# Mutating an antibody Fv against the EIIA domain of ManR

The target was the PTS EIIA type-2 domain of the *Bacillus subtilis* transcriptional regulator ManR: NNTTPFLVFLQQEAEHRYKLIEQLATALFEKGYVDKDYAVHAVMREKMSATNIGSGIAIPHANAKFIKQSAIAIATLKEPLEWGNEKVSLVFMLAVKHEDQTMTKQLFSELSYLSEQPAFVQKLTKETNVMTFLSHLDY

The starting Fv was: VH: EVQLVESGAEVKKPGSSVKVSCKASGGTFYYADNSWVRQAPGQGLEWMGRIIPPLGLTRYAQKFQGRVTITADESTSTAYMELSSLRSEDTAVYYCARFQAFDFETDEIYWGQGTTVTVSS VL: QSALTQPASVSGSLGQSVTISCTGTSSDIIAHGAVSWYQQHPGKAPNLMIYDTNRASGVSNRFSGSKSGNTASLTISGLQAEDEADYYCSSEASSNKRVFGGGTKLTVL

Structure prediction before any mutation:
């Protein structure tokens, strides 16, 4: 039963994954969850190895030293976006501190489940109501 | 600093299997991928597959599908690559590597020192 | 068959510049992905030099990466003897997989 803050952005449009990463990181910064350098480091991390994990899901992130408080920014995309030579429609920006081990294991367990459920993910990405969207996630 | 240390060189007969280990230190093992890349003598680098332990996800190159198995053991911070039905063309140096870090503490790519596997009759 | 094509060899004289190309057999691999460059000396593991167009930590500013359309390029200026090595480009392929180019042997004359 985790109470990690979520920022939810449904039906977003972006021309490139790096721009979306910057937007989500900036949103986390504006809420005080990460410092100002998180965005550039999240883009650098994505450039080293893409963070897509299957079923149209990506999990961009940056070094925890740039995190003030654990938080997750979630976006769905109106149109799928190129990510590691795959199409992605559901993005979880993970600003998660390593010392939150139980929450981290729960988070990765849920991401593993979603990564094997492409039809379910496709349904989630069509949702336009935040409360309804969140009701489909097991948080 | 993350270090990836592989098991020692092996000489194998055709038709047998080899299991190479990759032990990680100096960072979190479990929250990173463990990838395998091989290099036959005089040849280029060839990606074989990877595991992302916290997600329980494996992916294998089509060429090795059905012959390769990659596993991870969190308690010993060790990943394993097993290649079965060995043939002479499997003679190569086998590298473990870390391309995706989910440990949230490093932004770098790491390679093991390589394990020479020789397949001969 | 690799989706990334590199010349088998290139050469250059001490102090000169050389450029190594990496061309996708599918334009989507280069245009939509980040291309990495690795240096490999004989008997050693590969070492990351460039990710997309950025230098990896600790890499000399003599190394630079660029891309345009379906081609990524590694340029090495001020060639030194220790630059003699094999160089590989790499990018992500579909289905969460990675590919490497065939490699380029750089000879410093």
């Amino acid at each position: 039963n985790n109470t990690t803050p979520f920022l939810v952005f449904l039906q977003q449009e972006a021309e490139h994954r790096y721009k979306l990463i910057e937007q989500l990181a900036t949103a986390l910064f504006e809420k005080g969850y990460v410092d100002k350098d998180y965005a550039v480091h999240a883009v650098m991390r994505e450039k080293m190895s893409a963070t897509n994990i299957g079923s149209g899901i990506a999990i961009p992130h940056a070094n925890a030293k740039f995190i003030k408080q654990s938080a997750i920014a979630i976006a769905t995309l109106k149109e799928p976006l190129e990510w590691g030579n795959e199409k992605v429609s559901l993005v979880f920006m993970l600003a998660v501190k390593h010392e939150d081990q139980t929450m981290t294991k729960q988070l990765f367990s849920e991401l593993s489940y979603l990564s094997e459920q492409p039809a379910f993910v496709q349904k989630l990405t069509k949702e336009t109501n935040v409360m309804t969207f969140l009701s489909h996630l097991d948080y | 600093e993350v270090q990836l240390v592989e098991s020692g060189a092996e000489v194998k007969k055709p038709g047998s299997s080899v299991k190479v280990s990759c032990k990680a230190s100096g960072g979190t093992f479990y929250y990173a991928d463990n990838s395998w890349v091989r290099q036959a003598p005089g040849q280029g680098l060839e990606w074989m597959g990877r595991i992302i332990p916290p997600l329980g996800l494996t992916r294998y190159a089509q060429k090795f599908q059905g012959r390769v198995t990659i596993t991870a053991d969190e308690s010993t911070s060790t990943a394993y690559m097993e290649l079965s039905s060995l043939r002479s063309e499997d003679t190569a140096v086998y590298y473990c590597a870390r391309f995706q870090a989910f440990d949230f503490e490093t932004d770098e790519i790491y390679w093991g020192q390589g394990t020479t596997v020789t397949v001969s009759s | 068959q690799s989706a990334l094509t590199q010349p088998a060899s290139v050469s250059g004289s001490l102090g000169q510049s050389v450029t190594i190309s990496c061309t996708g057999t599918s334009s989507d691999i280069i245009a939509h992905g980040a291309v990495s460059w690795y240096q490999q000396h004989p008997g050693k593991a590969p070492n990351l030099m460039i990710y997309d167009t950025n230098r990896a930590s600790g890499v000399s500013n003599r190394f630079s990466g660029s891309k345009s359309g379906n081609t990524a390029s590694l340029t090495i200026s001020g060639l030194q003897a220790e630059d003699e090595a094999d160089y590989y480009c790499s990018s992500e392929a579909s289905s969460n997989k990675r590919v490497f180019g065939g490699g380029t042997k750089l000879t410093v004359l």

Numbering is sequential along each chain. Antibody residues carry VH or VL, and unprefixed residues belong to ManR.

VH covered a largely nonpolar surface formed by loop residues I53, I59 and H61 and helical F108 and L111. VL met the helix bearing M44, K47 and M48, the loop after it, and the stretch from E82 to E86. All structures and binding changes here were computed, with a model scoring predicted interfaces, and none was measured.

## The VL face and neighboring VH loops

VH A101->Q + VL Y51->W + VL S94->L + VL S95->N scored level with the starting baseline. The framework tryptophan still rested against M44 and M48 but lost K47, while both new CDR-L3 residues leaned on N85. VH Q101 kept a backbone hydrogen bond to H61 but none to R45. Gains and losses may have cancelled.

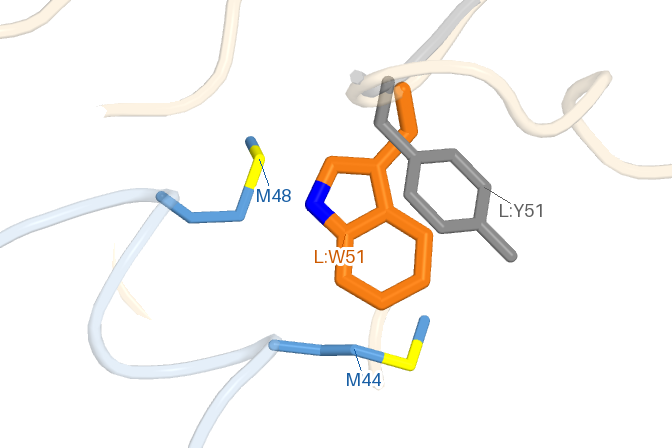
VL Y51->W beside M44 and M48, with the old side chain gray, the new one orange and target residues blue. Throughout, dashed lines are the polar contacts of just the one model drawn; the description keeps to bonds found in a majority of the models.

The calculation was indifferent to VH T28->M + VL N54->Q + VL S94->H. The pose shifted and VL 54, in CDR-L2, gave up its hydrogen bond to K47. Neither of the other new side chains found a lasting partner.

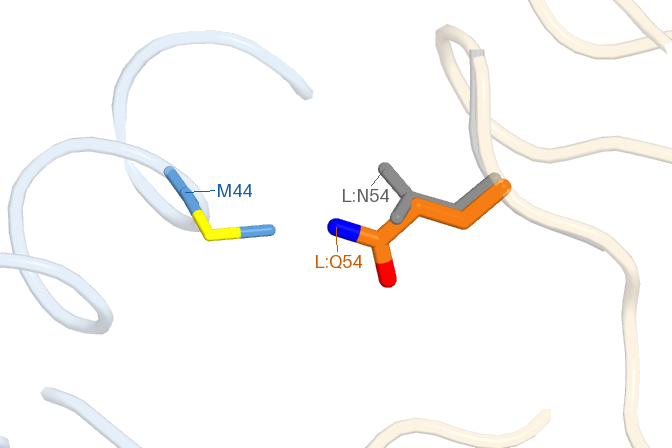
VL N54->Q with M44.

VL H32->Y was inferior by the score. The CDR-L1 histidine had lain against E82, whereas tyrosine only grazed R17 and Y18, suggesting that the larger ring fitted this edge poorly.

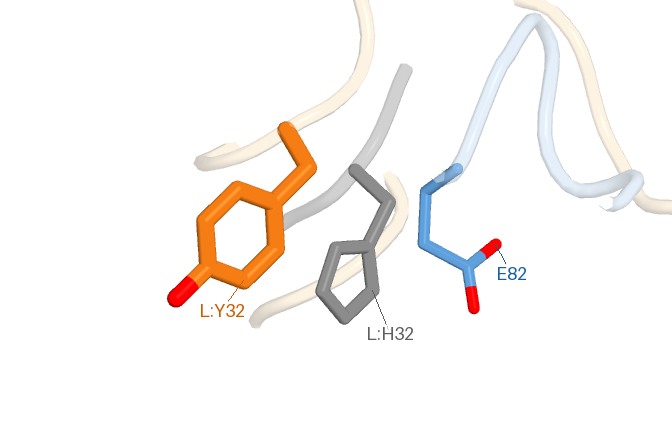
VL H32->Y with E82.

VL D28->T left predicted binding essentially unchanged. A glancing CDR-L1 contact with N85 became backbone and side-chain hydrogen bonds, perhaps offset by packing lost elsewhere at F108, K47 and G84.

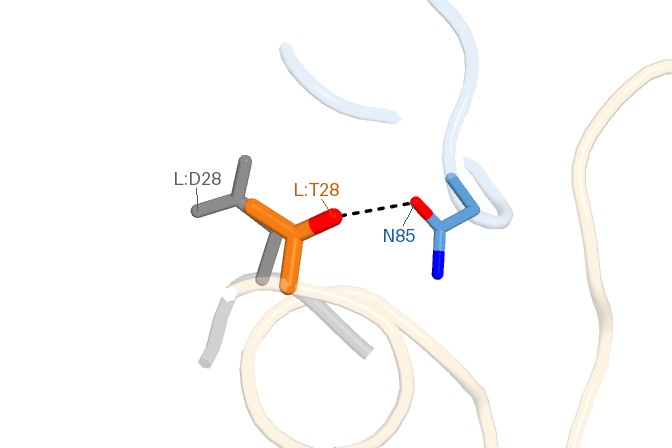
VL D28->T with N85.

The mutant VH T28->S + VL A34->E + VL E92->D + VL N96->R was expected to be a weaker binder. VL E34 gained a salt bridge to R17, but CDR-L3 changed partners: VL 92 left A50 and G84 for S49, and VL 96 left N52 and E86 for I53. VH S28 had no stable contact.

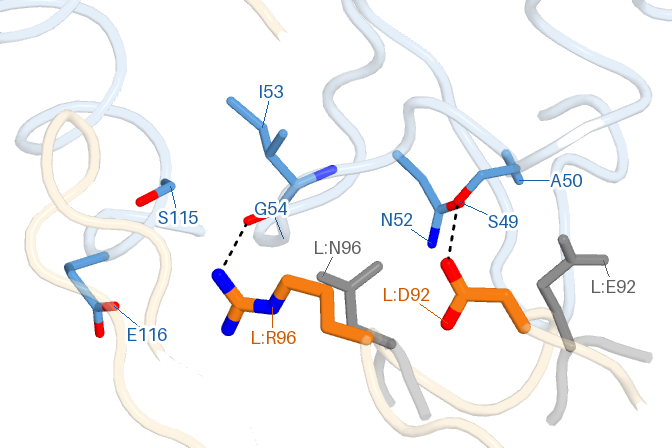
VL N96->R + VL E92->D among S49, A50, N52 and I53.

VH T28->S + VL E92->D + VL N96->R was also disfavored by the calculation, so the decline did not require VL E34. The shorter VL D92 still bonded to the A50 backbone but no longer nestled against A50 and G84, and VL R96 merely brushed N85. Disturbing CDR-L3 was a plausible cause, though no mutation was isolated.

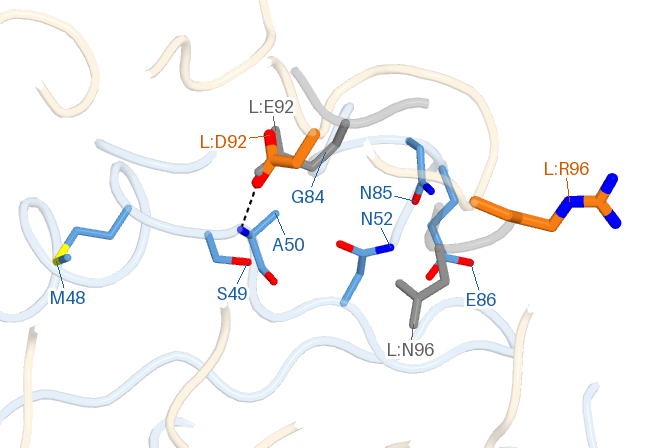
VL E92->D + VL N96->R near A50, N52, G84, N85 and E86.

## CDR-H3 and its surroundings

By the score, VH Y31->Q + VH Q100->E + VH D107->Y + VL N96->G was far inferior. The VH Y31 ring had spanned H98, T104 and F108, while glutamine held only T104. In a shifted pose, VH 100 traded A50 for R45, VH Y107 engaged H41 and R45, and VL 96 lost its bonds to N52 and E86. Reduced aromatic cover and a loosened CDR-L3 may both have contributed.

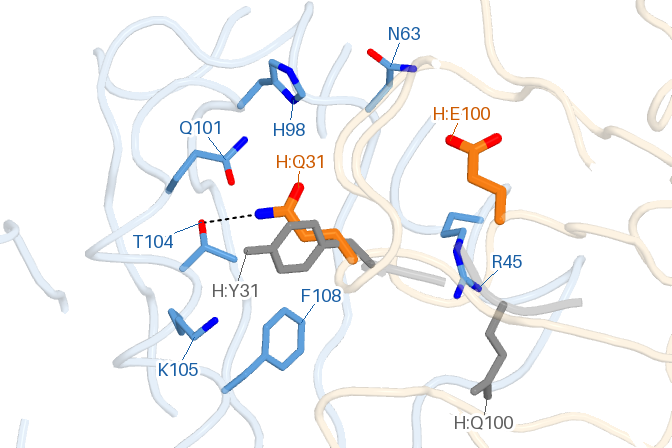
VH Y31->Q + VH Q100->E with R45, H98, T104 and F108.

The calculation favored VH E108->R, which replaced the starting Fv as the baseline. The CDR-H3 glutamate had made no persistent contact and arginine only skimmed M48, so direct contacts did not explain the gain. The charge reversal may have acted indirectly, since VH R59 acquired a hydrogen bond to the I53 backbone.

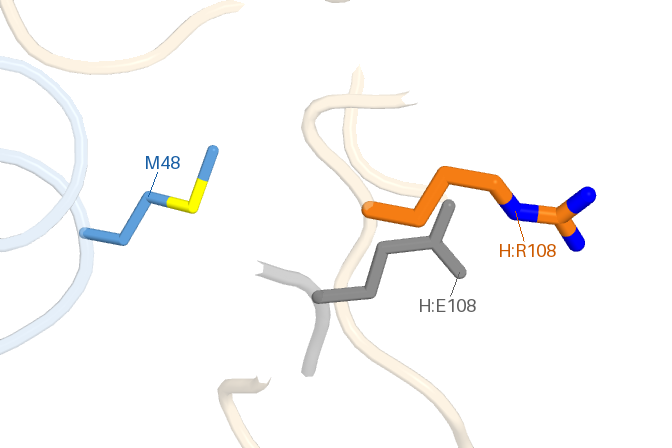
VH E108->R with M48.

## CDR-L1, CDR-L3 and CDR-H1

VL A34->D + VL E92->Y + VL N96->G was probably inferior to this baseline by the score. VL D34 paired with R17 but sat near the like-charged E46. VL Y92 preserved the glutamate's contacts and bonded to S49, while glycine let go of N52 and E86. Repulsion or the lost asparagine could have been responsible.

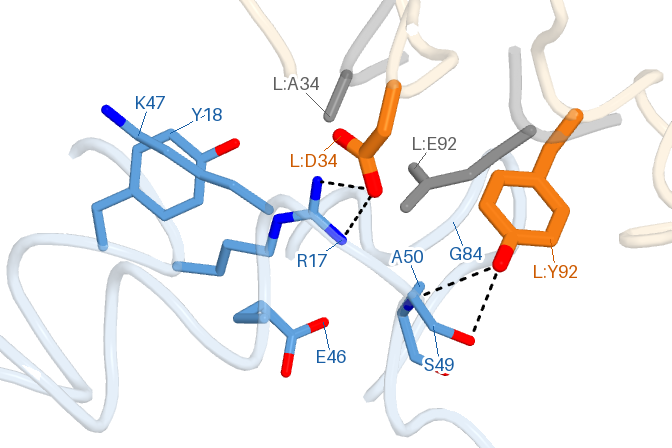
VL E92->Y + VL A34->D with R17, E46, S49, A50 and G84.

VH Y30->F was probably a weaker binder, as modelled. Without its hydroxyl, this CDR-H1 residue exchanged a hydrogen bond to the V96 backbone for contact with the F108 ring. That exchange offered no clear explanation.

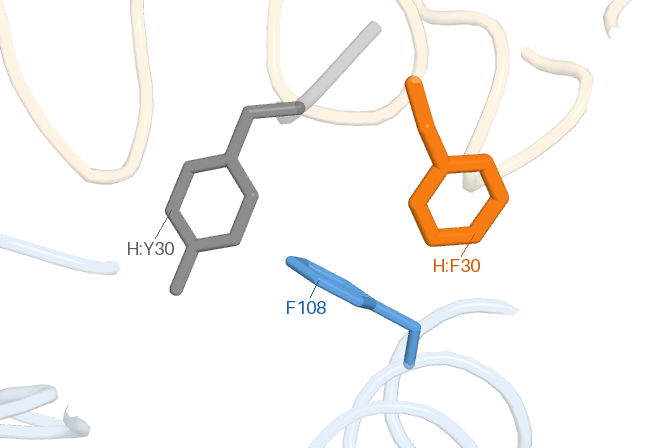
VH Y30->F with F108.

VL A34->M was strongly disfavored by the calculation. Alanine had simply abutted K47, whereas methionine spread across R17, E46, K47, M48 and A50. Meanwhile K47 lost its salt bridge to VL D52 and its hydrogen bond to VL N54, and VL H32 left E82. The added bulk apparently displaced more useful interactions.

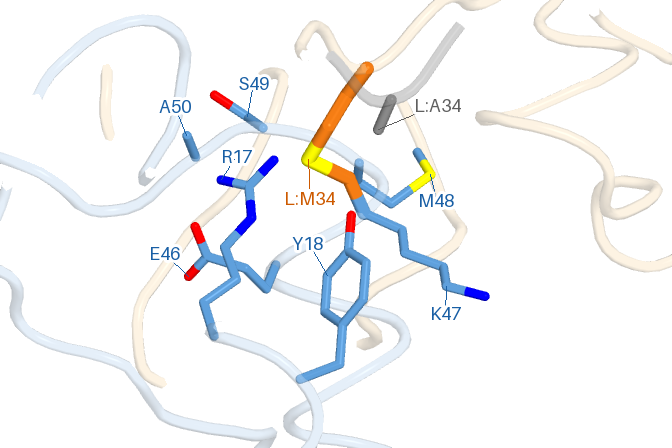
VL A34->M amid R17, E46, K47, M48 and A50.

VH Y30->R made little difference to the score and was not adopted. Arginine lay along H98 and K105, its packing perhaps offset by the lysine's positive charge. It too lacked the V96 hydrogen bond, so that loss alone seemed not to explain the phenylalanine result.

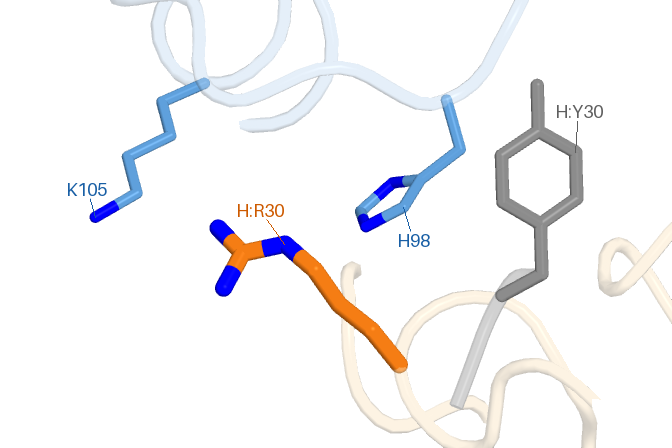
VH Y30->R with H98 and K105.

## Around the R45 helix and N63

VH D33->E + VH F104->N + VL T53->D + VL S94->G was expected to be a stronger binder and became the baseline. The longer VH E33 kept its bond to S49 and reached R45 for a salt bridge, while the previously unengaged VL 53 paired with K47. VH 104, by then only grazing K65, gained a backbone hydrogen bond to N63, and VL 94 stayed peripheral. Matching acids to the basic helix residues was an attractive explanation, but the mutations were not separated.

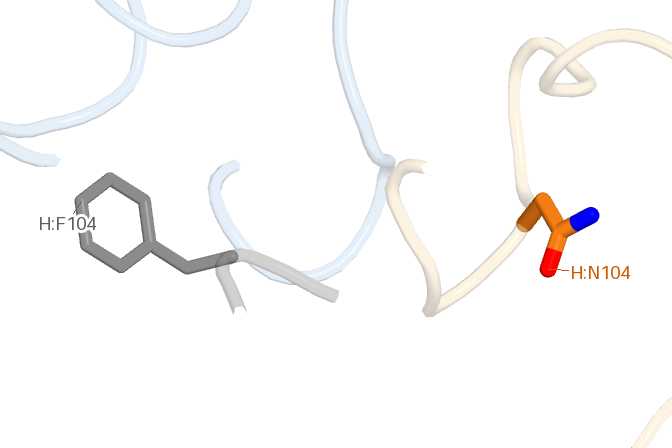
VH F104->N, with no target residue near enough to draw.

VH N104->Y was neither favored nor disfavored, and asparagine stayed. Tyrosine retained the backbone bond to N63 and added packing against A64 and K65, suggesting that a ring here offered little net benefit.

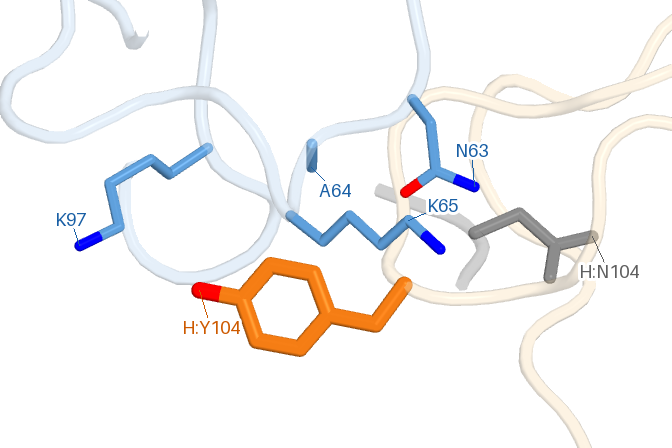
VH N104->Y with N63, A64 and K65.

With VH P54->W + VL Y51->M + VL N54->E, the score hardly moved and the baseline stood. The CDR-H2 tryptophan extended beyond F108 to I59 and H61, and VL 54 turned its K47 hydrogen bond into a salt bridge. Possibly balancing this, VL 51 lost M44, VH L55 lost I53 and L111, and VH E33 parted from R45.

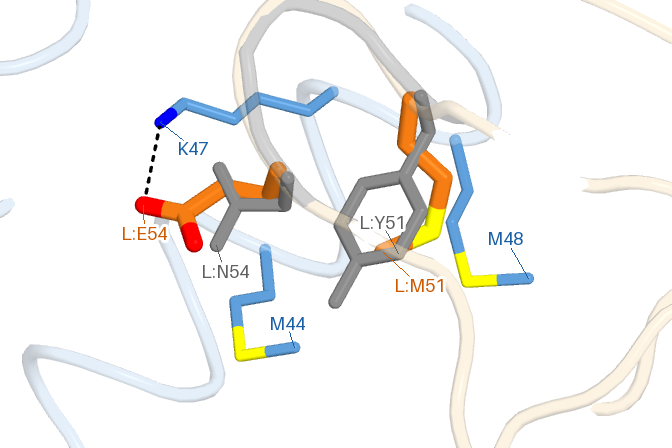
VL Y51->M + VL N54->E with M44, K47 and M48.

VH Y30->R + VH P53->V + VH F99->L was superior by the score and was carried forward. In CDR-H3, VH 99 moved from S49 to M48, a natural partner for leucine. VH 30, by then out of contact, came to brush K105 and F108, while VH 53 remained unengaged. The arginine's earlier neutrality pointed toward the other mutations, although that was on a different baseline.

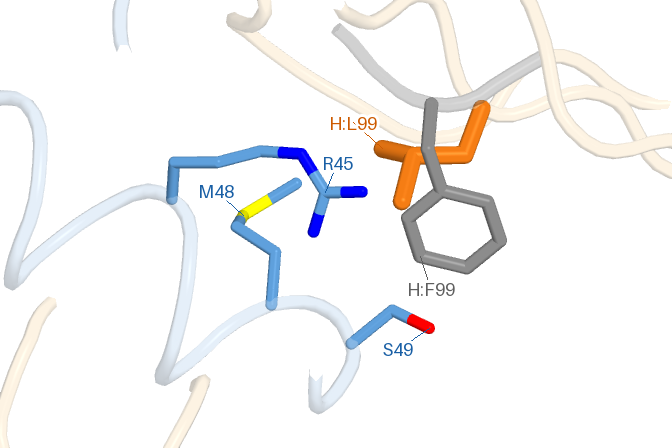
VH F99->L with R45, M48 and S49.

VH E105->T was predicted to bind about as well as the baseline and was not kept. The CDR-H3 glutamate had bonded to N63 and formed a salt bridge with K65, while threonine offered only a backbone bond to N63. That charge pair therefore seemed dispensable.

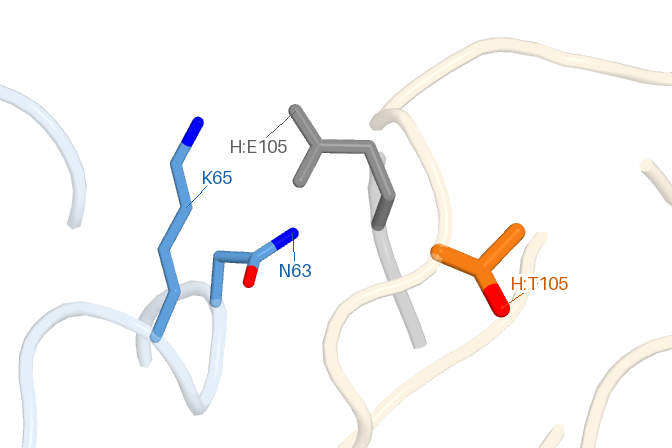
VH E105->T with N63 and K65.

## The whole interface

The best design combined VH Y30->R + VH D33->E + VH P53->V + VH F99->L + VH F104->N + VH E108->R + VL T53->D + VL S94->G. It was far superior to the start by the score, and its interface was predicted with confidence.

Its sequence was: VH: EVQLVESGAEVKKPGSSVKVSCKASGGTFRYAENSWVRQAPGQGLEWMGRIIVPLGLTRYAQKFQGRVTITADESTSTAYMELSSLRSEDTAVYYCARLQAFDNETDRIYWGQGTTVTVSS VL: QSALTQPASVSGSLGQSVTISCTGTSSDIIAHGAVSWYQQHPGKAPNLMIYDDNRASGVSNRFSGSKSGNTASLTISGLQAEDEADYYCSSEAGSNKRVFGGGTKLTVL

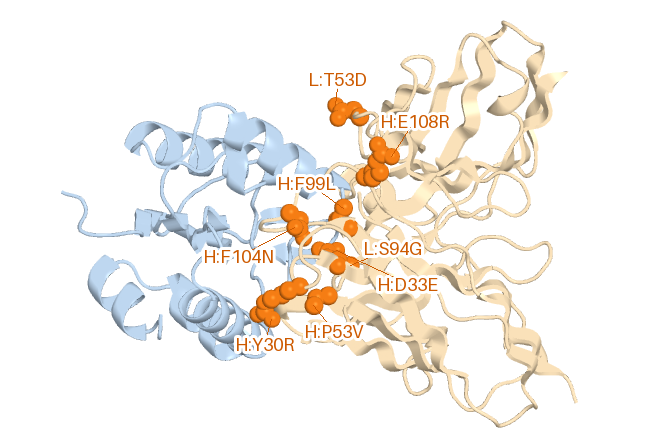
The final complex, with ManR pale blue, the Fv pale orange and side chains that differ from the start as orange spheres.

The predictions favored a binder with nonpolar side chains at VH P54, VH L55 and VH F102 around F108, and an aromatic VH Y31 over H98 and T104. Along the R45 helix, the preferred design placed acids opposite the basic residues: VH E33 at R45, and VL D52 and VL D53 at K47. VL Y51 and VH L99 supplied hydrophobic cover for M48. Arginine over glutamate at VH 108 was the only gain traced to a single mutation.

The calculations also favored keeping a small VL A34, histidine at VL 32 against E82 and, on evidence from combined mutations only, VL E92 and VL N96 bonded to the A50 and N52 backbones. They argued against crowding K47 from VL 34, and against assuming that extra contacts help: added packing at VH 104 and added hydrogen bonds at VL 28 left predicted binding about where it was.